Student: Which surface of the target, large ribosomal subunit protein bL9, does this 75-residue minibinder cover?

The target sequence is MKVILKRDVKGLGREGDLKEVKGGYARNYLLTTGAAVVADKGAVANWERHRDQREERDRSARSDAEATAEKLRTLRLEVPVKAGERGRLFGAVTGHQISDLIQREGIELDRHALHLREPIKALGDYKIDVRIMPGVETTVSVSVVAET

The starting binder is SPGMSEEEIEREKRRLVRKYERRLRRKGKGITMDEYIELFEDAFAEAMEVFGDADIAFDVADDIIEIYQEIMRSR

In silico complex, binder last:
Amino acid sequence: MKVILKRDVKGLGREGDLKEVKGGYARNYLLTTGAAVVADKGAVANWERHRDQREERDRSARSDAEATAEKLRTLRLEVPVKAGERGRLFGAVTGHQISDLIQREGIELDRHALHLREPIKALGDYKIDVRIMPGVETTVSVSVVAET
Amino acid sequence: SPGMSEEEIEREKRRLVRKYERRLRRKGKGITMDEYIELFEDAFAEAMEVFGDADIAFDVADDIIEIYQEIMRSR
């Protein structure tokens, strides 16, 4: 079933997007909650009339994501921590802490974009995956160092 | 995640559905529409992130919808 989104829907798309979805999801959630309308002939015609506006929105979002990726690729975060013997941390460096440091550098990033599978428990140099949007991925370099 | 086996996919689908089923059932019939929308869209977005496959995410969504409808039908 084709639908046109009336608002942003997490994991599916943005307001104004034309999407093909399973009929159950459409009938029992999207239409019921008012998140979408059926993509009938009139709705598709309106969707086509706004094509240039949607294309510019999408181009701008990708351009912004690519600029963010470049900033993150060149960023070198230094995280001073208390460490014990053999460079083991007394605690851990979490994804939340790294996200906060990124934001302090003036870089807006969704906290779910940062993919750290396990908290960091040792001194060293790490490259942490960041997925900013579909097709725009990078890494951020983090150096976990001993606090003086 | 690309490269998951069929068995891993089914295990992760069940884990996600159970995670959000517990949250739905904790609220029960007292759940507001806004609470349901937030919970449902979190579930769908997580399924899209974990699987990278919309068809699998739709399967998770269908299961969550069925659970919600069951809760709302109960006395």

Tutor: It covers a loop bearing Arg7, Lys10, Gly11 and Leu12, the nearby Val21 and Lys22, and a helical stretch with Tyr25 and Tyr29. The binder meets these with its second and third helices. All structures and changes in binding here are computed, not measured.

Student: Is the variant with glutamate 41 to aspartate and glutamate 49 to tyrosine a poorer binder than the start?

Tutor: No, it is predicted to be better, and both mutations carry forward. Asp41 keeps the salt bridge to the target's Arg7 and the hydrogen bond to its Tyr29, though it stops packing there. Tyr49 rests against the target's His115, which glutamate only grazed. Either mutation could be responsible.

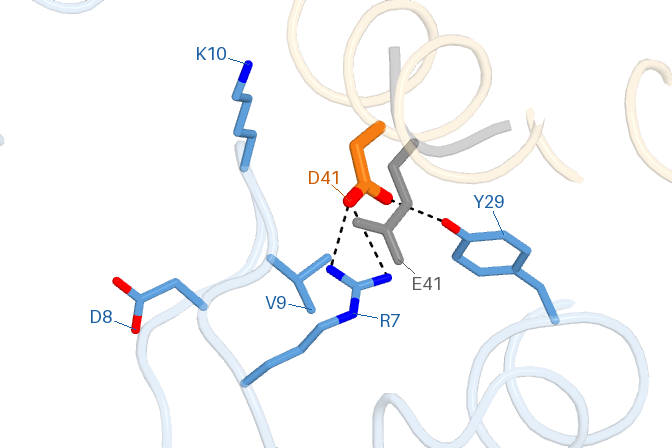
Glutamate 41 to aspartate, with the old side chain gray, the new one orange, and target residues including Arg7 and Tyr29 blue. In every panel, a dashed line is a polar contact in that particular model; only those that persist from model to model count as bonds in the text.

Student: Do tyrosine 36 to glutamine, phenylalanine 58 to isoleucine and aspartate 62 to isoleucine do anything to binding?

Tutor: Yes, they greatly weaken predicted binding. Tyr36 lay against the target's Tyr29, Phe58 covered its Val21, Lys22 and Tyr25, and Asp62 paired with its Lys22. The variant has no reliable placement, so its contacts are unknown.

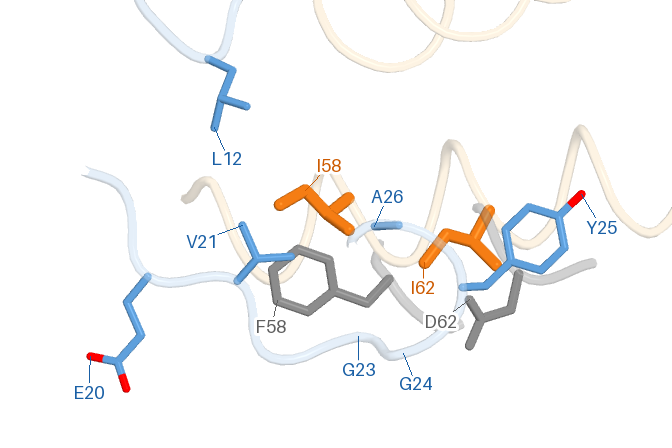
Phenylalanine 58 and aspartate 62, each to isoleucine, near target Val21, Gly24 and Tyr25.

Student: After isoleucine 37 to phenylalanine, aspartate 41 to tyrosine and methionine 48 to asparagine, how well does it bind?

Tutor: Probably far less well, with no convincing complex predicted. The original residues met the target's Thr33, Tyr29, Arg7 and Gly11. Added bulk or lost charge could be to blame.

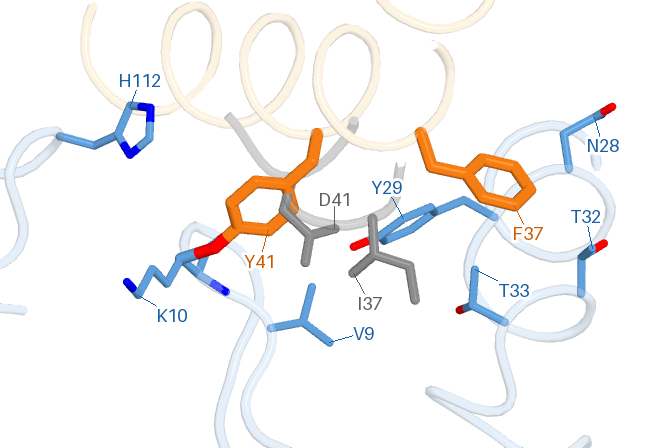
Aspartate 41 to tyrosine and isoleucine 37 to phenylalanine, near target Tyr29 and Thr33.

Student: Is the variant with tyrosine 49 to glutamate and glutamine 69 to arginine poorer than the best design so far?

Tutor: Yes, it is predicted to be poorer. Arg69 gains a hydrogen bond to the target's Asn28, but position 49 lets go of the target's His115, and the binder's Glu38 loses its salt bridge to target Arg111. A new contact need not bring a net gain.

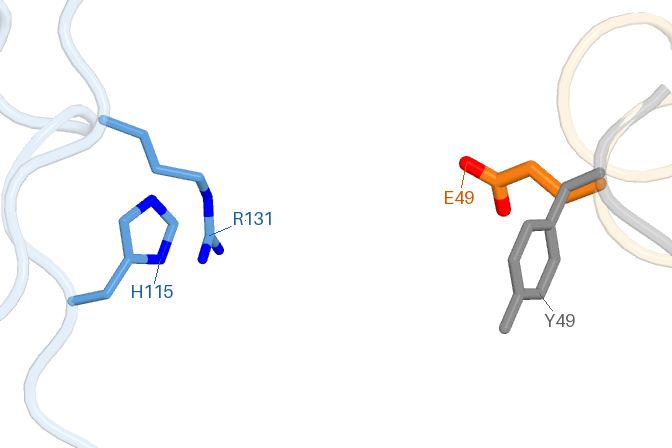
Tyrosine 49 to glutamate, near target His115 and Arg131.

Student: Do phenylalanine 44 to methionine and isoleucine 65 to proline affect binding at all?

Tutor: Yes, computed binding falls sharply, leaving no dependable structure. Phe44 sat against the target's Gly11, Leu12 and Tyr25, and Ile65 against its Asn28 and Tyr29. Proline may also disrupt the binder's third helix.

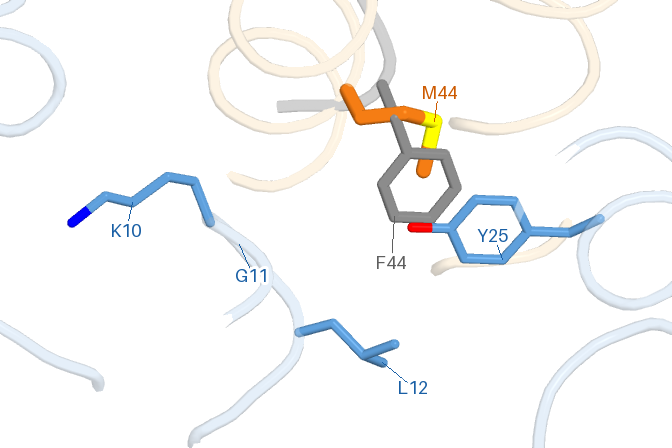
Phenylalanine 44 to methionine, near target Gly11, Leu12 and Tyr25.

Student: After phenylalanine 58 to leucine, how well does it bind?

Tutor: Probably much less well, as the prediction finds no clear binding position. Leucine is still hydrophobic, so spanning the target's Val21, Lys22 and Tyr25 seems to require the broad, flat ring.

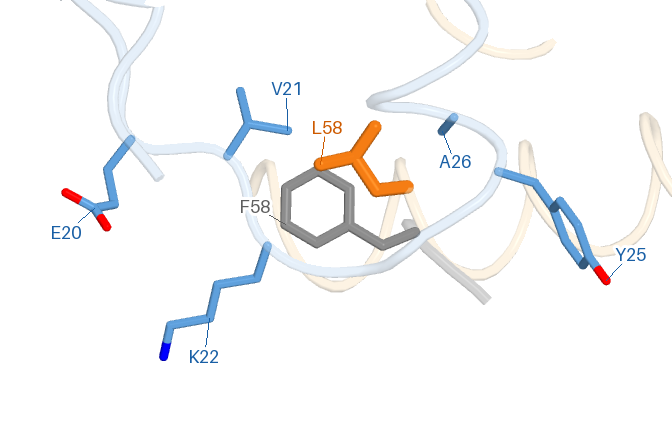
Phenylalanine 58 to leucine, near target Val21, Lys22 and Tyr25.

Student: Do phenylalanine 44 to serine and isoleucine 65 to serine make a poorer binder?

Tutor: Yes, a far poorer one in the prediction, with no trustworthy fit. Small, polar serines presumably cannot replace the hydrophobic cover over the target's Leu12, Tyr25 and Tyr29.

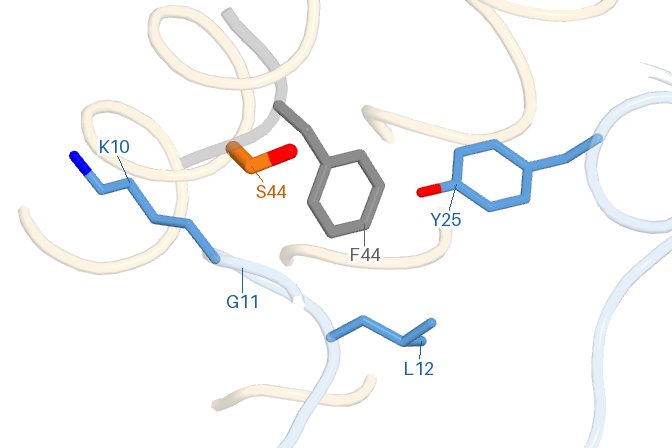
Phenylalanine 44 to serine, near target Gly11, Leu12 and Tyr25.

Student: Does phenylalanine 44 to methionine do anything by itself?

Tutor: Yes, it severely weakens predicted binding and leaves the complex uncertain, even without the proline. A flexible chain apparently cannot substitute for a rigid ring between the target's Gly11, Leu12 and Tyr25.

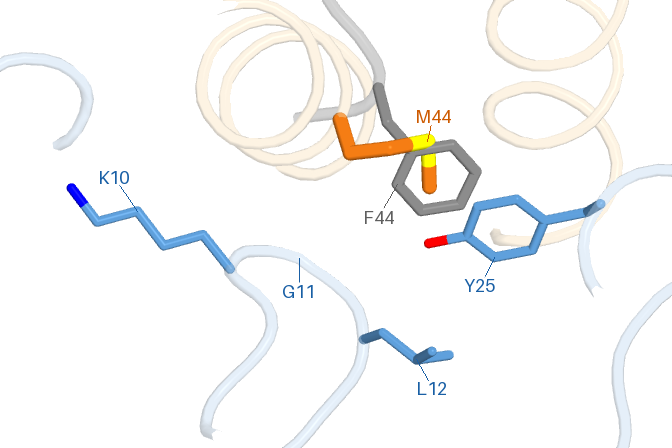
Phenylalanine 44 to methionine, beside target Lys10, Gly11, Leu12 and Tyr25.

Student: After phenylalanine 40 to leucine and alanine 45 to isoleucine, how well does it bind?

Tutor: Less well than before, the prediction suggests. Phe40 touched the target's Tyr25 and Tyr29, whereas Leu40 reaches only Tyr25. Ile45 keeps contact with the target's Lys10 and adds its His112, but the binder's Asp41 loses its salt bridge to target Arg7. Either mutation could cause that loosening.

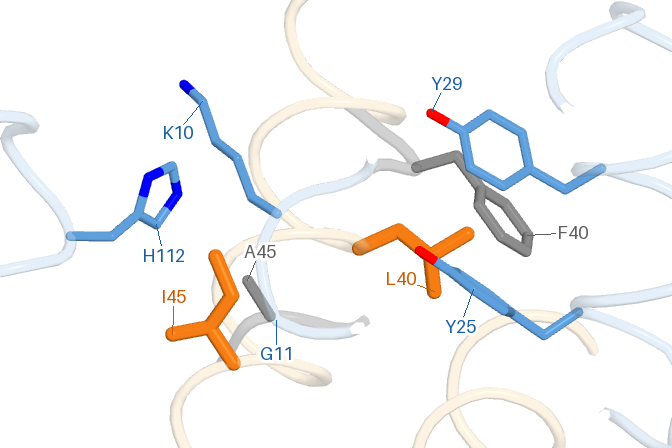
Alanine 45 to isoleucine and phenylalanine 40 to leucine, near target Lys10, Tyr25, Tyr29 and His112.

Student: Is the aspartate 41 to isoleucine variant a poorer binder?

Tutor: Yes, it is predicted to be much poorer and cannot be reliably placed. Isoleucine can neither pair with the target's Arg7 nor accept a side-chain hydrogen bond from its Tyr29, which likely explains the loss.

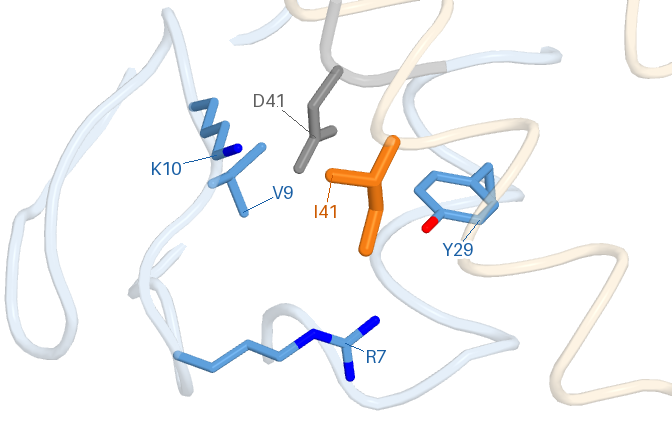
Aspartate 41 to isoleucine, near target Arg7 and Tyr29.

Student: Do aspartate 59 to asparagine, aspartate 62 to serine and glutamine 69 to isoleucine change binding?

Tutor: Yes, modelled binding is far weaker, with no settled arrangement. Both aspartates formed salt bridges with the target's Lys22, while Gln69 only brushed its Asn28. Lost negative charge is the likeliest cause, though it is not isolated.

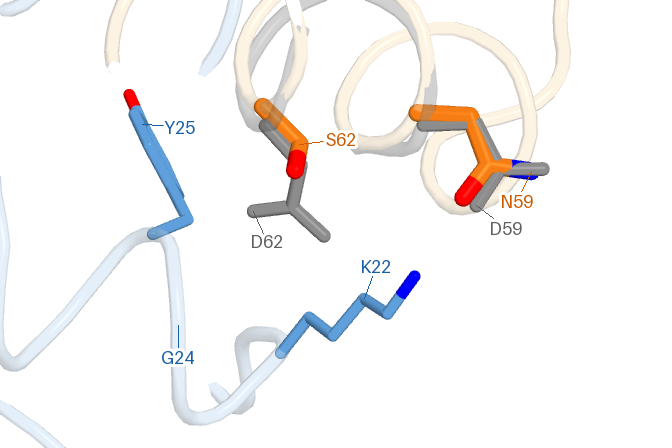
Aspartate 62 to serine and aspartate 59 to asparagine, overlaid on the earlier design's pose near target Lys22, Gly24 and Tyr25.

Student: After aspartate 42 to tryptophan and methionine 48 to tyrosine, how well does it bind?

Tutor: Probably far worse, and the predicted complex is unreliable. Asp42 paired with the target's Lys10 and Arg111, and Met48 lay on its Gly11. Large rings may not fit at one or both sites.

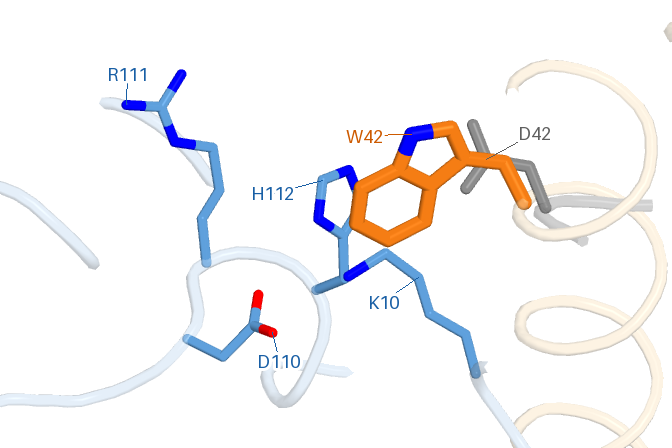
Aspartate 42 to tryptophan, near target Lys10, Arg111 and His112.

Student: Do phenylalanine 44 to methionine, tyrosine 49 to glutamate and aspartate 62 to glutamate make a poorer binder?

Tutor: Yes, it is expected to be far poorer, with no credible placement. Replacing the Phe44 ring beside the target's Leu12 is very damaging alone, so this says little about the other mutations.

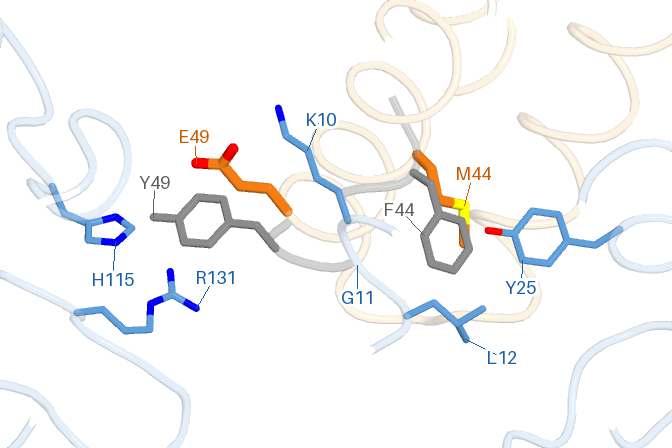
Phenylalanine 44 to methionine and tyrosine 49 to glutamate, near target Leu12, Tyr25 and His115.

Student: Does aspartate 41 to valine do anything to binding?

Tutor: Yes, predicted binding drops steeply, and no clear complex emerges. Valine is close to aspartate in size, so the trouble is probably the missing carboxylate facing the target's Arg7 and Tyr29.

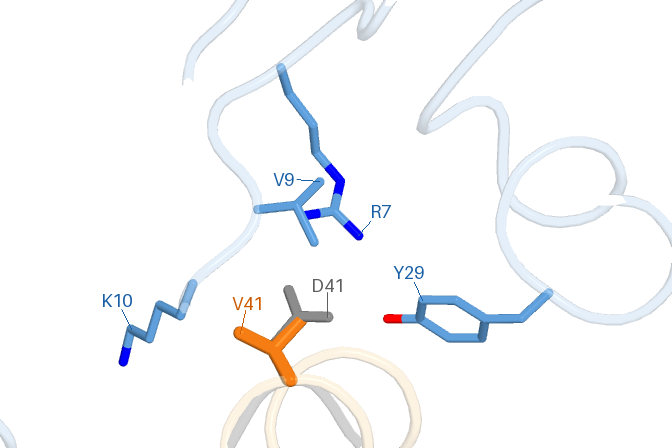
Aspartate 41 to valine, overlaid on the earlier design's pose near target Arg7 and Tyr29.

Student: After phenylalanine 40 to isoleucine, how well does it bind?

Tutor: Better than before, by prediction, making this the best design so far. Ile40 still touches the target's Tyr25 and Tyr29. The binder's Asp62 gains a hydrogen bond to the backbone of target Gly24, and its Asp55 settles against target Lys22. Perhaps the smaller side chain lets the third helix seat differently.

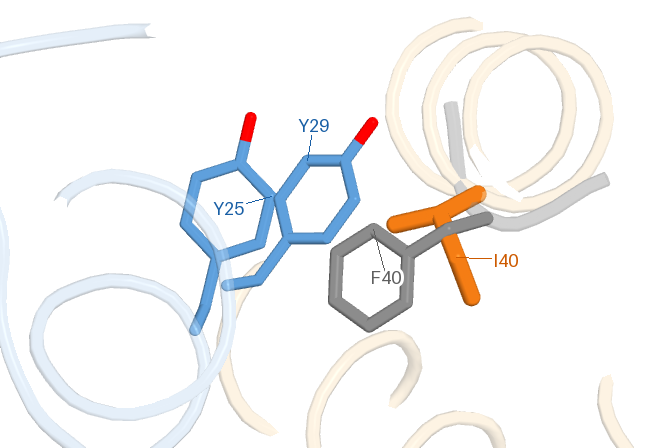
Phenylalanine 40 to isoleucine, near target Tyr25 and Tyr29.

Student: Is the variant with isoleucine 40 to methionine and aspartate 62 to glutamate poorer than that?

Tutor: No, it is predicted to be equivalent, and is not carried forward. Met40 touches the target's Tyr29 but not its Tyr25. Glu62 keeps the hydrogen bonds to the target's backbone and pairs with its Lys22, while the binder's Asp55 loses that lysine. The changes may cancel.

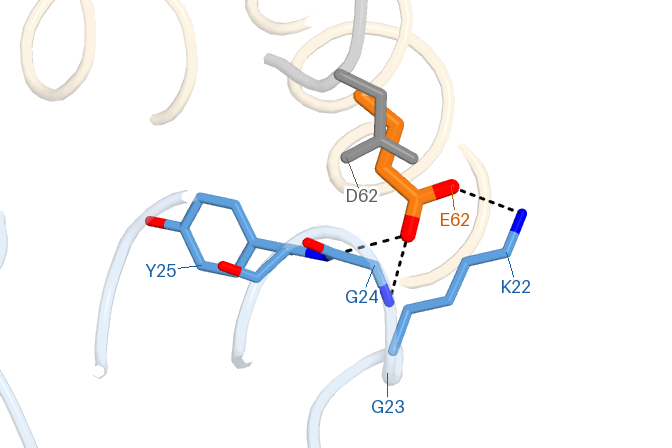
Aspartate 62 to glutamate, near target Lys22, Gly24 and Tyr25.

Student: Do isoleucine 40 to methionine, aspartate 42 to serine and tyrosine 49 to glutamate affect binding?

Tutor: Yes, they strengthen predicted binding, and all three carry forward. Met40 keeps only the target's Tyr29, Ser42 gives up salt bridges to its Lys10 and Arg111, and Glu49 leaves its His115 and Arg131. These contacts do not explain the gain, and no single mutation can take the credit.

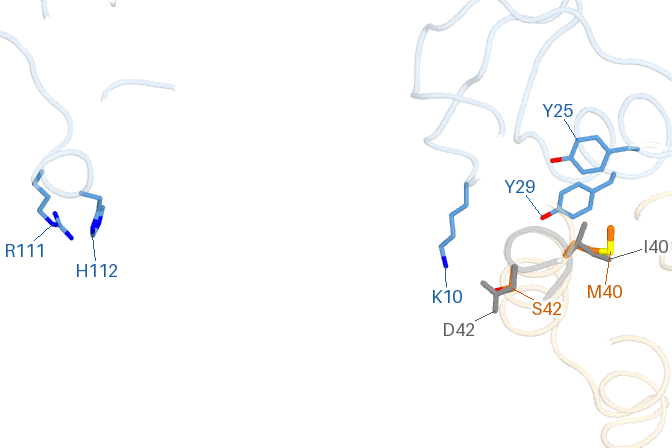
Isoleucine 40 to methionine and aspartate 42 to serine, near target Lys10, Tyr29 and Arg111.

Student: After aspartate 62 to glutamate on that design, how well does it bind?

Tutor: About as well as before in the prediction, so aspartate stays. Either acid hydrogen-bonds to the backbone of the target's Gly24 and Tyr25. The binder's Glu62 and Asp59 pair with target Lys22 as its Asp55 lets go, apparently an even trade.

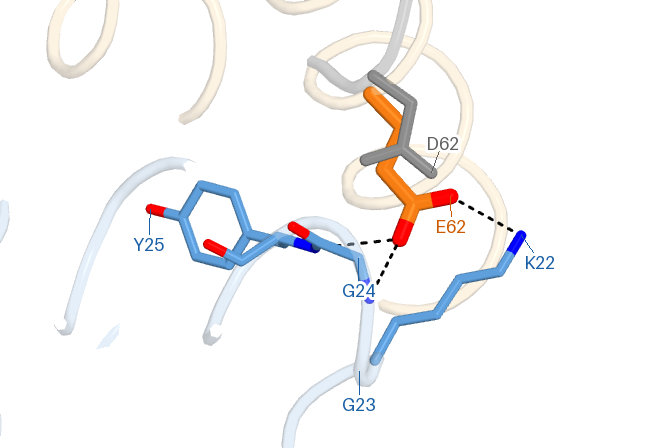
Aspartate 62 to glutamate, beside target Lys22, Gly23, Gly24 and Tyr25.

Student: Which design is best overall?

Tutor: The one that differs from the start by Met40, Asp41 and Ser42. It is predicted to bind far better than the starting binder, with a confidently modelled interface.

Its sequence is SPGMSEEEIEREKRRLVRKYERRLRRKGKGITMDEYIELMDSAFAEAMEVFGDADIAFDVADDIIEIYQEIMRSR

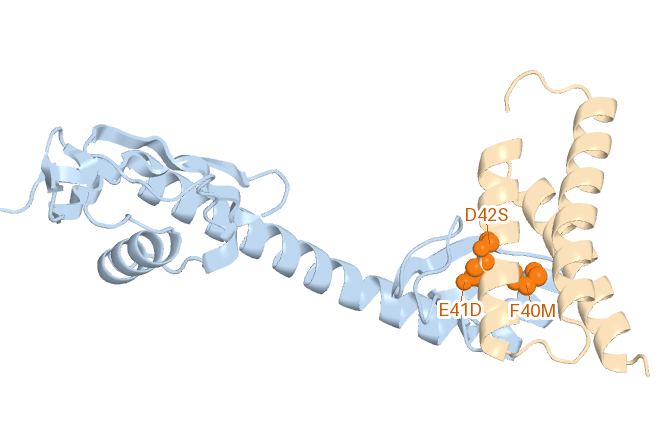
The whole final complex, with the target pale blue, the binder pale orange, and side chains that differ from the start as orange spheres.

Student: What does this target want from a binder?

Tutor: The predictions favor phenylalanines at binder positions 44 and 58, the first over the target's Gly11, Leu12 and Tyr25, the second over its Val21, Lys22 and Tyr25. They also favor an acid at 41, facing the target's Arg7 and Tyr29. Acids on the third helix appear to suit the target's Lys22 and nearby backbone, with aspartate or glutamate serving equally at 62.

Binder position 40 does well with isoleucine or methionine against the target's Tyr29. The binder's Tyr36, Ile37, Met48 and Ile65 complete the packing, though none is mutated alone, and the contacts from positions 42 and 49 seem dispensable. The predictions argue against hydrophobic residues at 41 and against replacing either phenylalanine, even with methionine at 44 or leucine at 58. More tentatively, they discourage stripping the third helix of its acids or putting proline in it.